The target is the polyisoprenoid-binding protein YceI from Micrococcus.

Target sequence: MTSLAELAGTWTLDPEHTSIGFSARHAMVTKVRGAFNDVAGTLVIDPRGLEHSHVSVTAMAESIDTRNENRDEHLRSRDFFDVATYPDITFRSTSTVERGDWSFLVVGDLTLRGVAHEVIVPLELVGVDVDPFGLTRAGFEGSRRVDRRQWGLEWNTPLDFGGVLISERITLEFELSLIRDAA

Starting minibinder sequence: SMTPLELYRFFMDAARKLLEEAANDDDDGGSAEEKIADAAILAFFAYFAIYSSPEFEEERRRR

A model of the two together, with the target as the first chain:
């Protein structure tokens, strides 16, 4: 693993090897997992340091996939994401600090259903390598437990009489693959 | 760009939010403990924003 300065450049998210999603409890018993299948993002690592570096990620809310078509349709509806009105879920970093041992805290705004709230995302650099095609790749992983009610996602009522819905605390989960752009 | 005082408030506010979240966490997978540790890191960077500023460095040189 090299120094942070040797990773300088613009990196583009590879959606085919990236997972951006969440896990939650259904009925307070069963863990439900979901991901957004349509994602894009950019990481700029500035040779001057982390204070000049940026992370920008966009996920299409309609691409939500929990492997249950009825649940996914409800999540897209006005009761939850309201994708017709708010098609994008975005994260835009404001500051990044070192956590140690190639781990970082990325402070930024997560906008969901039109509501922006600050989240602090821990990310660990898993590795950097050159693939067989000569592309330089970096892998990051992280997770952060959040309260979805911060974004006004408080719906939990009509389906409760046939079962308890998604827990209020959600674990955001990230497995990012990024390719360095040509200079 | 943020002034040193604005950075201090930004990081202190982020740390405060994480500590509040940890206090109300549902104790899943060590989430509260991780947030407490990360809040300490953010508080350190709030301190650093003030004590690494040009204004503070100038004051130190006068001693």
């Amino acid at each position: 693993m090299t120094s942070l300065a040797e990773l300088a450049g613009t990196w583009t998210l590879d959606p085919e090897h990236t997972s951006i999603g969440f896990s939650a409890r259904h009925a307070m018993v069963t863990k439900v997992r979901g991901a957004f299948n349509d994602v894009a993002g950019t990481l700029v690592i500035d040779p001057r340091g982390l204070e000049h570096s940026h992370v920008s990620v966009t996920a299409m809310a309609e691409s939500i996939d929990t492997r249950n078509e009825n649940r996914d349709e409800h999540l897209r509806s006005r009761d939850f994401f309201d994708v017709a009105t708010y098609p994008d879920i975005t994260f835009r970093s404001t500051s990044t600090v070192e956590r140690g041992d190639w781990s970082f805290l990325v402070v930024g705004d997560l906008t969901l259903r039109g509501v922006a709230h600050e989240v602090i995302v821990p990310l660990e650099l898993v590795g950097v390598d050159v693939d067989p095609f000569g592309l330089t790749r970096a892998g990051f992983e992280g997770s952060r437990r959040v309260d979805r009610r911060q974004w006004g996602l408080e719906w939990n009522t009509p389906l409760d009489f046939g079962g308890v819905l998604i827990s209020e605390r959600i674990t955001l989960e990230f497995e990012l693959s990024l390719i360095r752009d040509a200079a | 760009s943020m002034t040193p005082l604005e950075l201090y408030r930004f990081f202190m506010d982020a740390a405060r939010k994480l500590l509040e979240e940890a206090a109300n966490d549902d104790d899943d997978g060590g989430s509260a403990e991780e947030k407490i540790a990360d809040a300490a890191i953010l508080a350190f960077f709030a301190y650093f924003a003030i004590y690494s500023s040009p204004e503070f460095e100038e004051e130190r040189r006068r001693r």

All structures and binding outcomes here come from computation, and none has been measured in an experiment.

Round 1. F45, in the binder's second helix, rests against V97 of the target. What does the substitution F45H do?

Prediction: The modelled interface improves, and F45H enters the baseline. H45 keeps the V97 contact and adds a hydrogen bond to the backbone of target E98. A compact, polar ring probably suits this spot, where a nonpolar side chain lies beside an accessible stretch of strand backbone.

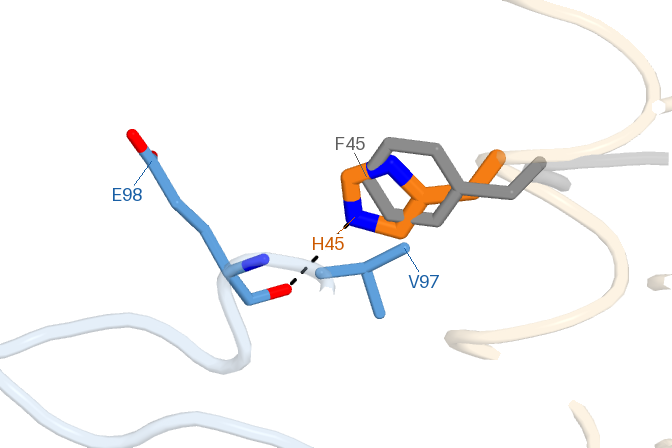
F45H beside target V97 and E98, with the old side chain in gray, the new one in orange and target residues in blue. Dashes in these pictures mark polar contacts in a single prediction; the description keeps to bonds found in a majority of the models.

Round 2. In the binder's first helix, F10 lies against target T94, S95 and V107. How does F10N compare with the baseline?

Prediction: Predicted binding is essentially unchanged, and F10 stays. N10 makes no lasting contact with the target, while binder K17 comes to rest on target E118. Either the ring contributes less than its contacts suggest, or the new contact offsets its loss.

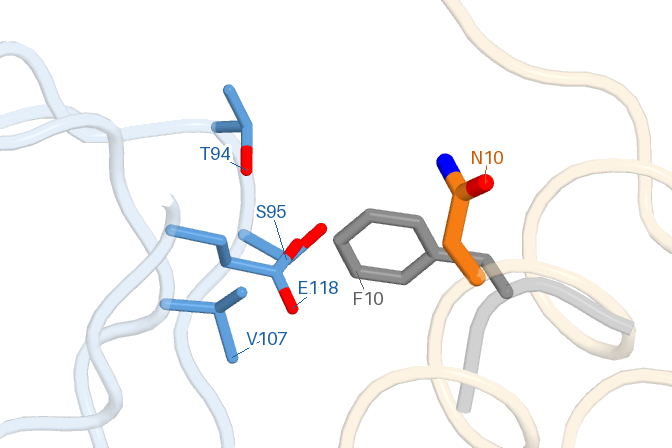
F10N with target T94, S95, V107 and E118.

Round 3. Binder D25, in the loop between the first two helices, only grazes target R145 and R169. What follows from lengthening it with D25E?

Prediction: The variant scores about level with the baseline, which keeps D25. E25 forms a salt bridge with R145. Binder D26 and D28 already pair with that arginine, so another acid may have little to add.

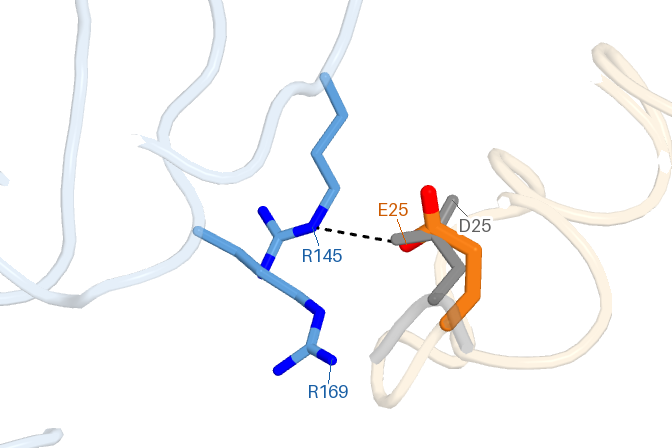
D25E with target R145 and R169.

Round 4. F11, in the binder's first helix, contacts target S95 and V97. What is the effect of F11L?

Prediction: Predicted affinity is higher, and L11 joins H45 in the baseline. The leucine touches V97 but no longer S95. It remains hydrophobic while taking up less room, so it may fit against the valine more comfortably than the ring does.

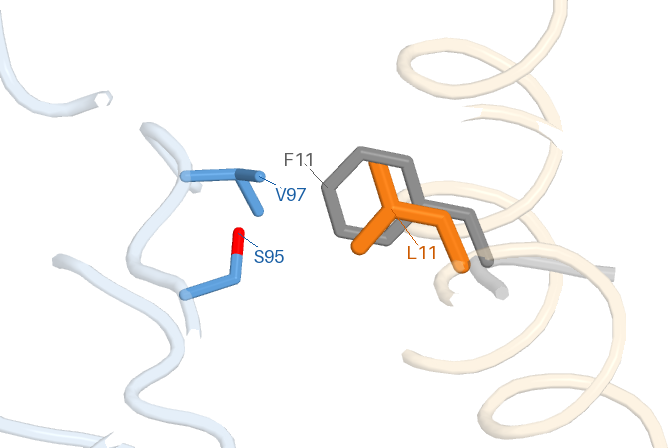
F11L with target S95 and V97.

Round 5. K35, in the binder's second helix, lies along target R144 and donates a hydrogen bond to the backbone of R145. How does K35F fare?

Prediction: The modelled interface deteriorates, so K35 is retained. F35 touches both arginines but cannot make the hydrogen bond. Binder D28 loses its salt bridge to R145, and D26 leaves R169. Elsewhere, binder A14 meets target I120 and E21 pairs with R169, while D13 approaches the like-charged target E118. The rigid ring may unsettle the neighboring loop's hold on R145.

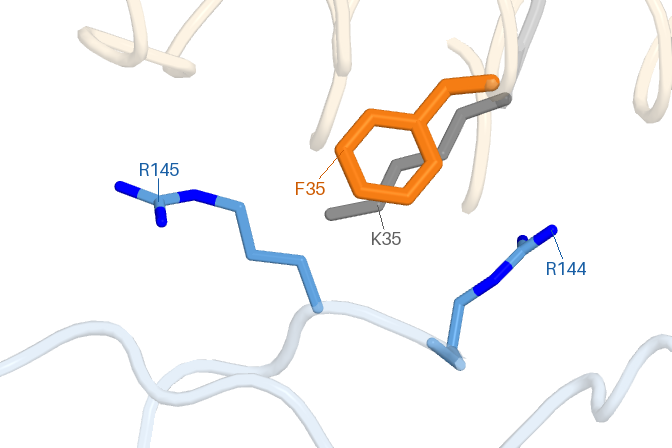
K35F with target R144 and R145.

Round 6. Binder H45 touches target V97 and hydrogen-bonds to the E98 backbone. What happens with H45Y?

Prediction: Predicted binding is reduced, and the baseline keeps histidine. Y45 preserves both interactions and also leans on E98, so the contacts alone do not explain the drop. Since phenylalanine and tyrosine both score below histidine, the smaller ring may simply fit better.

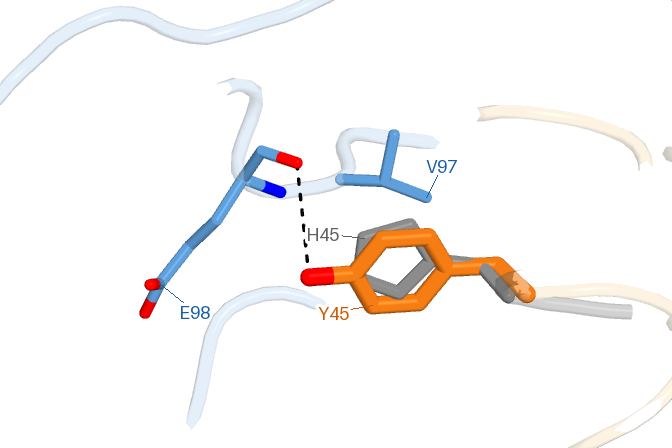
H45Y with target V97 and E98.

Round 7. F48, in the binder's second helix, has no persistent contact with the target. Does F48L make a difference?

Prediction: Predicted affinity holds roughly steady, and the substitution is not adopted. L48 also stays clear of the target, although binder H45 now rests against target E98. Exchanging one hydrophobic residue for another outside the contact surface seems to matter little.

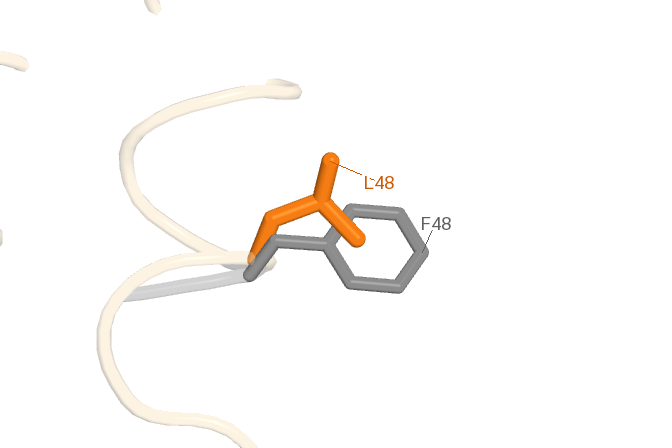
F48L, with no target residue near enough to be drawn.

Round 8. Binder L11 sits against target V97. What does the small, polar side chain of L11S do here?

Prediction: The variant scores far below the baseline, and L11 remains. S11 has no stable contact with the target. Serine is probably too short and too polar to cover the valine. Taken with F11L, this suggests that the position needs hydrophobic bulk, with leucine supplying about the right amount.

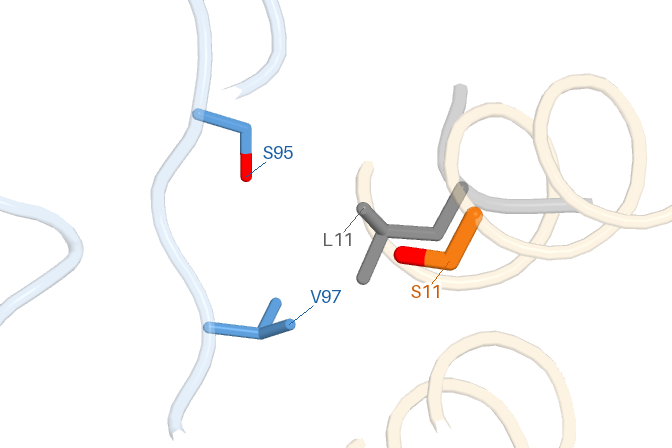
L11S with target S95 and V97.

Round 9. In the binder's loop, D26 forms a salt bridge with target R145 and lies against R169. How does the design respond to D26A?

Prediction: Predicted binding is about the same, and D26 is kept. A26 is out of contact, and binder D28 and S31 also let go of R145. However, binder D25 and D28 now form salt bridges with R169. The acidic loop appears able to compensate by switching arginines.

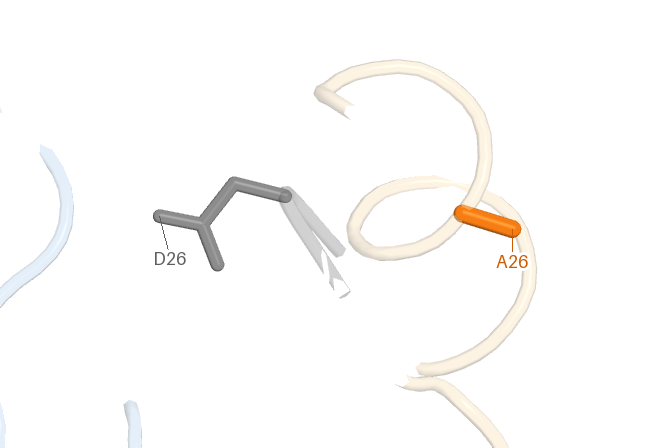
D26A, with the old binder laid onto the new pose and no target residue close enough to be drawn.

Round 10. E21, in the binder's first helix, makes only glancing contact with target H117, E118 and Q150. What comes of E21I?

Prediction: Predicted affinity is much lower, so E21 stays. I21 just brushes Q150. Binder D25 gains a salt bridge to target R169 as D26 loses contact with it, and binder K35 sits close to the like-charged R144. These shifts do not clearly explain so large a loss. One possibility is that a branched, hydrophobic residue is ill suited to these polar surroundings.

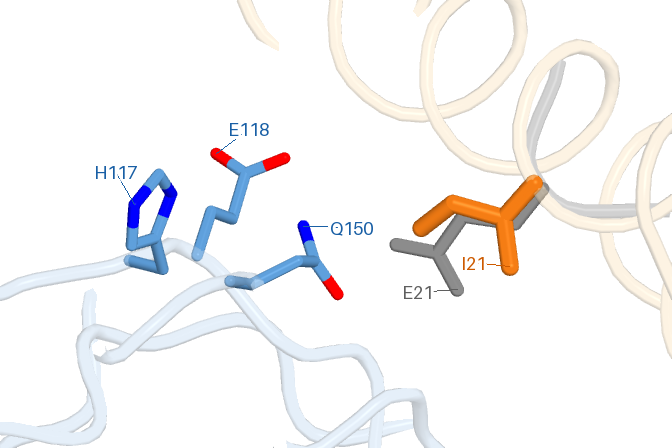
E21I with target H117, E118 and Q150.

Round 11. N24, at the end of the binder's first helix, hydrogen-bonds through its backbone to target R169. Where does N24Q leave the design?

Prediction: It scores on a par with the baseline, and N24 is left in place. Q24 makes the same hydrogen bond. Because the binder supplies that bond from its main chain, a slightly longer side chain plausibly makes no difference.

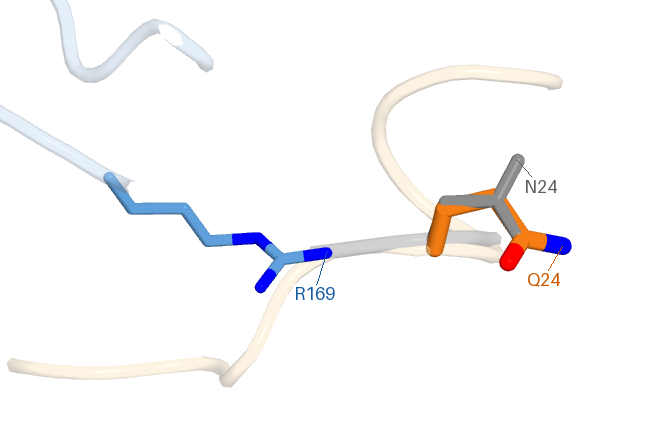
N24Q with target R169.

Round 12. Binder K35 runs alongside target R144 and bonds to the R145 backbone. What happens when K35E reverses its charge?

Prediction: Predicted binding is reduced, and lysine is kept. E35 gives up both contacts and forms a salt bridge with target R169, as does binder E21. Meanwhile, binder D26 loses R145 and R169, and S31 loses R145. An acid looks attractive among arginines, but this one may compete with the loop's acids and pull the local arrangement apart.

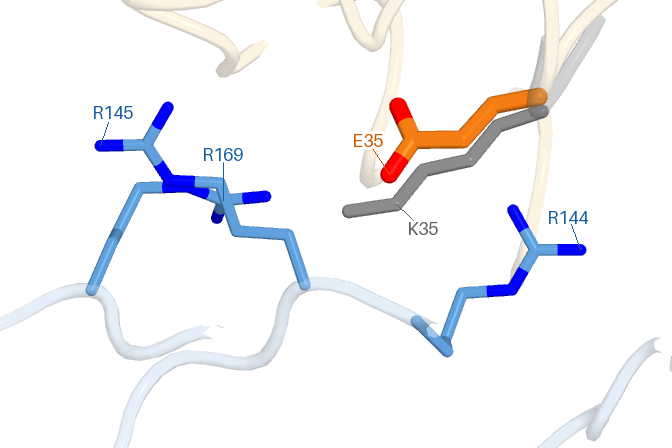
K35E with target R144, R145 and R169.

Round 13. E34, in the binder's second helix, forms salt bridges with target R99 and R144. What is the result of shortening it with E34D?

Prediction: The modelled interface is neither clearly better nor worse, and E34 remains. D34 loses both salt bridges and only skims R144. Binder D38 pairs with the same arginines, which may be why the loss is tolerated.

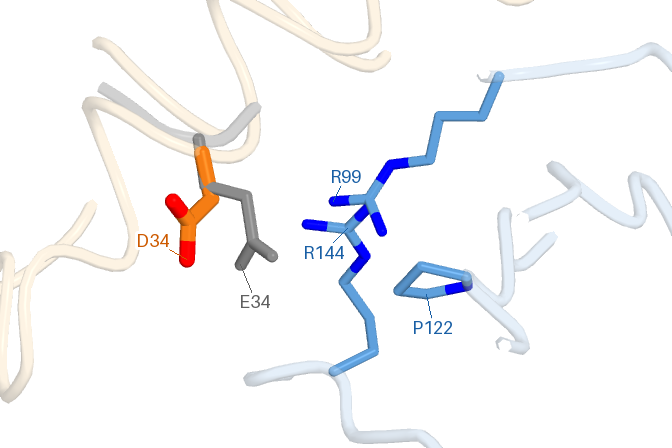
E34D with target R99, P122 and R144.

Round 14. Binder K35 meets target R144 with its side chain and hydrogen-bonds to the backbone of R145. How does the nonpolar substitution K35L compare?

Prediction: Predicted affinity is lower, and the baseline keeps K35. L35 holds on to R144 but not R145. Binder D28 and S31 no longer lie against R145, and D26 leaves R169. In the first helix, F10 and A14 gain contacts with target E118 and I120, while D13 nears the like charge of E118. As with phenylalanine, a bulky side chain may disturb the loop beside it.

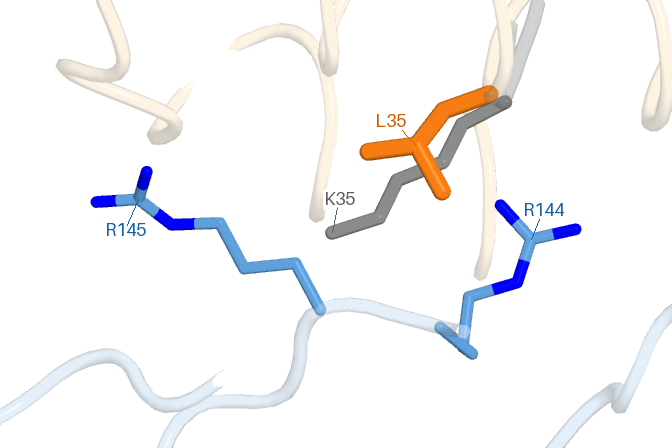
K35L with target R144 and R145.

Round 15. Starting again from binder K35, with its R144 contact and its bond to the R145 backbone on the target, what does K35M do?

Prediction: Predicted binding is effectively unchanged, and the substitution is not carried forward. M35 lies against both arginines without the hydrogen bond. Binder D26 again leaves R169 and D13 nears E118, but the loop keeps its contacts with R145. Binder D25 adds a salt bridge to that arginine, and E21 hydrogen-bonds to target Q150.

Neither the positive charge nor the hydrogen bond at position 35 therefore seems essential. Methionine and lysine share a long, unbranched, flexible shape, which may leave the loop settled in a way that phenylalanine, leucine and glutamate do not.

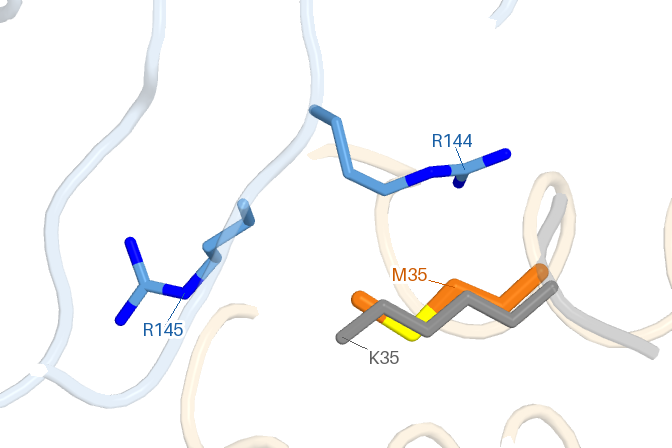
K35M with target R144 and R145.

Round 16. E59, in the binder's third helix, makes no sustained contact with the target. What does the large ring of E59W bring?

Prediction: The variant scores much like the baseline, so E59 stays. W59 finds no partner on the target either. This position probably lies too far from the interface for added bulk to count.

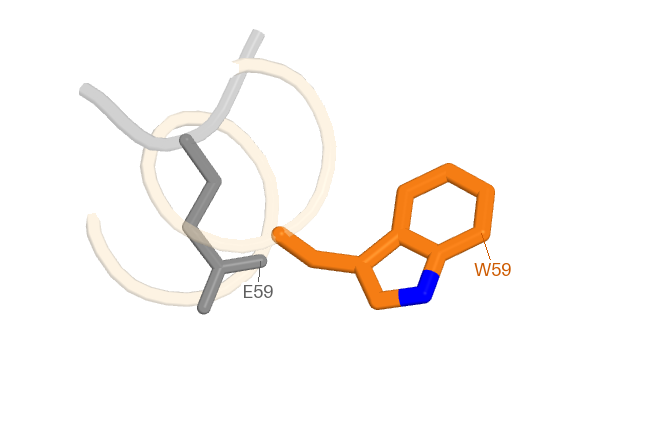
E59W, with no target residue within drawing range.

Round 17. K17, in the binder's first helix, is only in faint contact with target E118. How does K17M turn out?

Prediction: Predicted affinity barely moves, and K17 is retained. M17 settles against E118, and binder F10 reaches that residue too. The added contact may merely balance the loss of lysine's attraction to the acid.

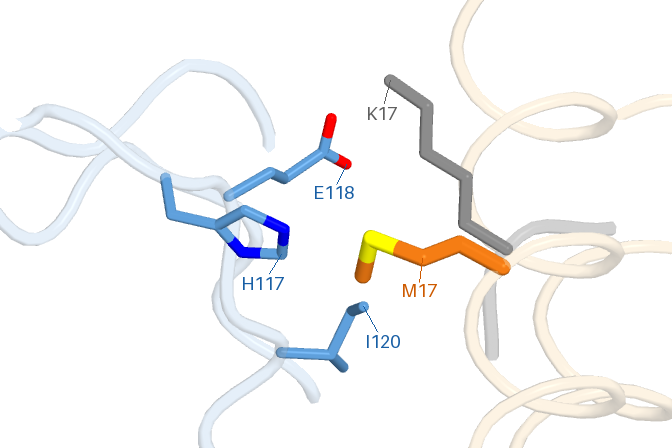
K17M with target H117, E118 and I120.

Round 18. I41, in the binder's second helix, nestles against target R99 and L105. What is the effect of I41K?

Prediction: The modelled interface deteriorates sharply, and I41 is kept. K41 still touches R99 but loses L105. Binder E34 also loses its salt bridge to target R144, and D13 moves near the like-charged E118. The likely cost is twofold: a hydrophobic contact disappears, and a positive charge arrives beside an arginine.

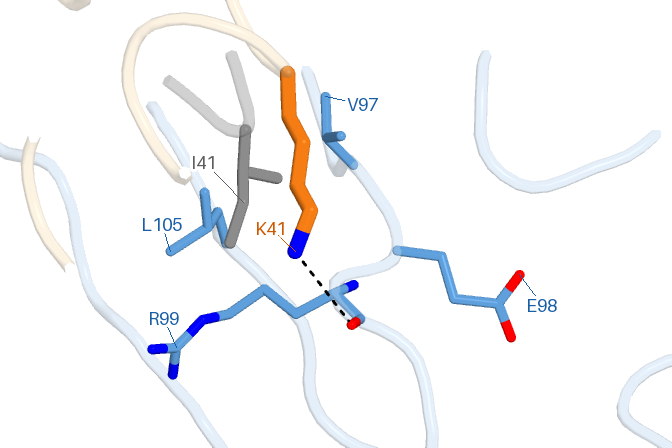
I41K with target V97, E98, R99 and L105.

The best design overall carries F45H and F11L. It scores far above the starting minibinder, and its interface is predicted with confidence.

Final sequence: SMTPLELYRFLMDAARKLLEEAANDDDDGGSAEEKIADAAILAFHAYFAIYSSPEFEEERRRR

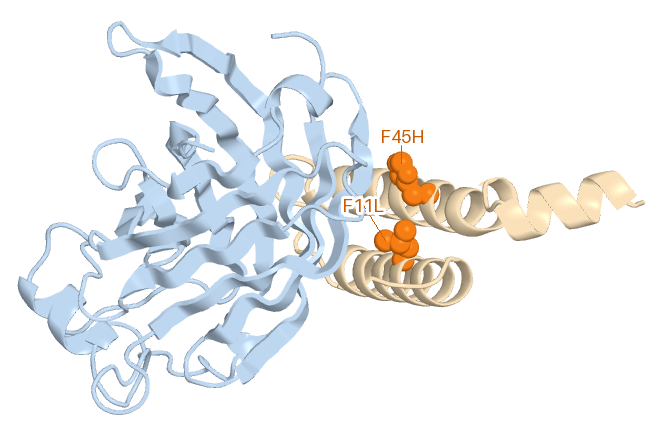
The whole final complex, with the target in pale blue, the binder in pale orange and the side chains that differ from the start as orange spheres.

The predictions favor a binder that covers the hydrophobic strand residues V97, L105 and I120 of this target and presents acids to the nearby arginines. Binder position 11 does best with leucine, ahead of the larger phenylalanine and far ahead of serine. Position 41 favors hydrophobic isoleucine against L105. At position 45, the preferred residue is histidine, a small polar ring that touches V97 and bonds to the E98 backbone. Binder L18 and L42 cover I120, though neither is tested here.

Around target R99, R144, R145 and R169, the models show an acidic network formed by binder D26, D28, E34 and D38. Losing the salt bridges of D26 or E34 individually is tolerated, and an additional bridge from position 25 brings no predicted gain. Position 35 favors a long, flexible side chain, either lysine or methionine, and position 21 is best left as glutamate despite its sparse contacts. Positions 10, 17, 24, 48 and 59 accept the substitutions tried without benefit.

The predictions argue most strongly against serine at 11, isoleucine at 21 and lysine at 41, and also against tyrosine at 45 and phenylalanine, leucine or glutamate at 35.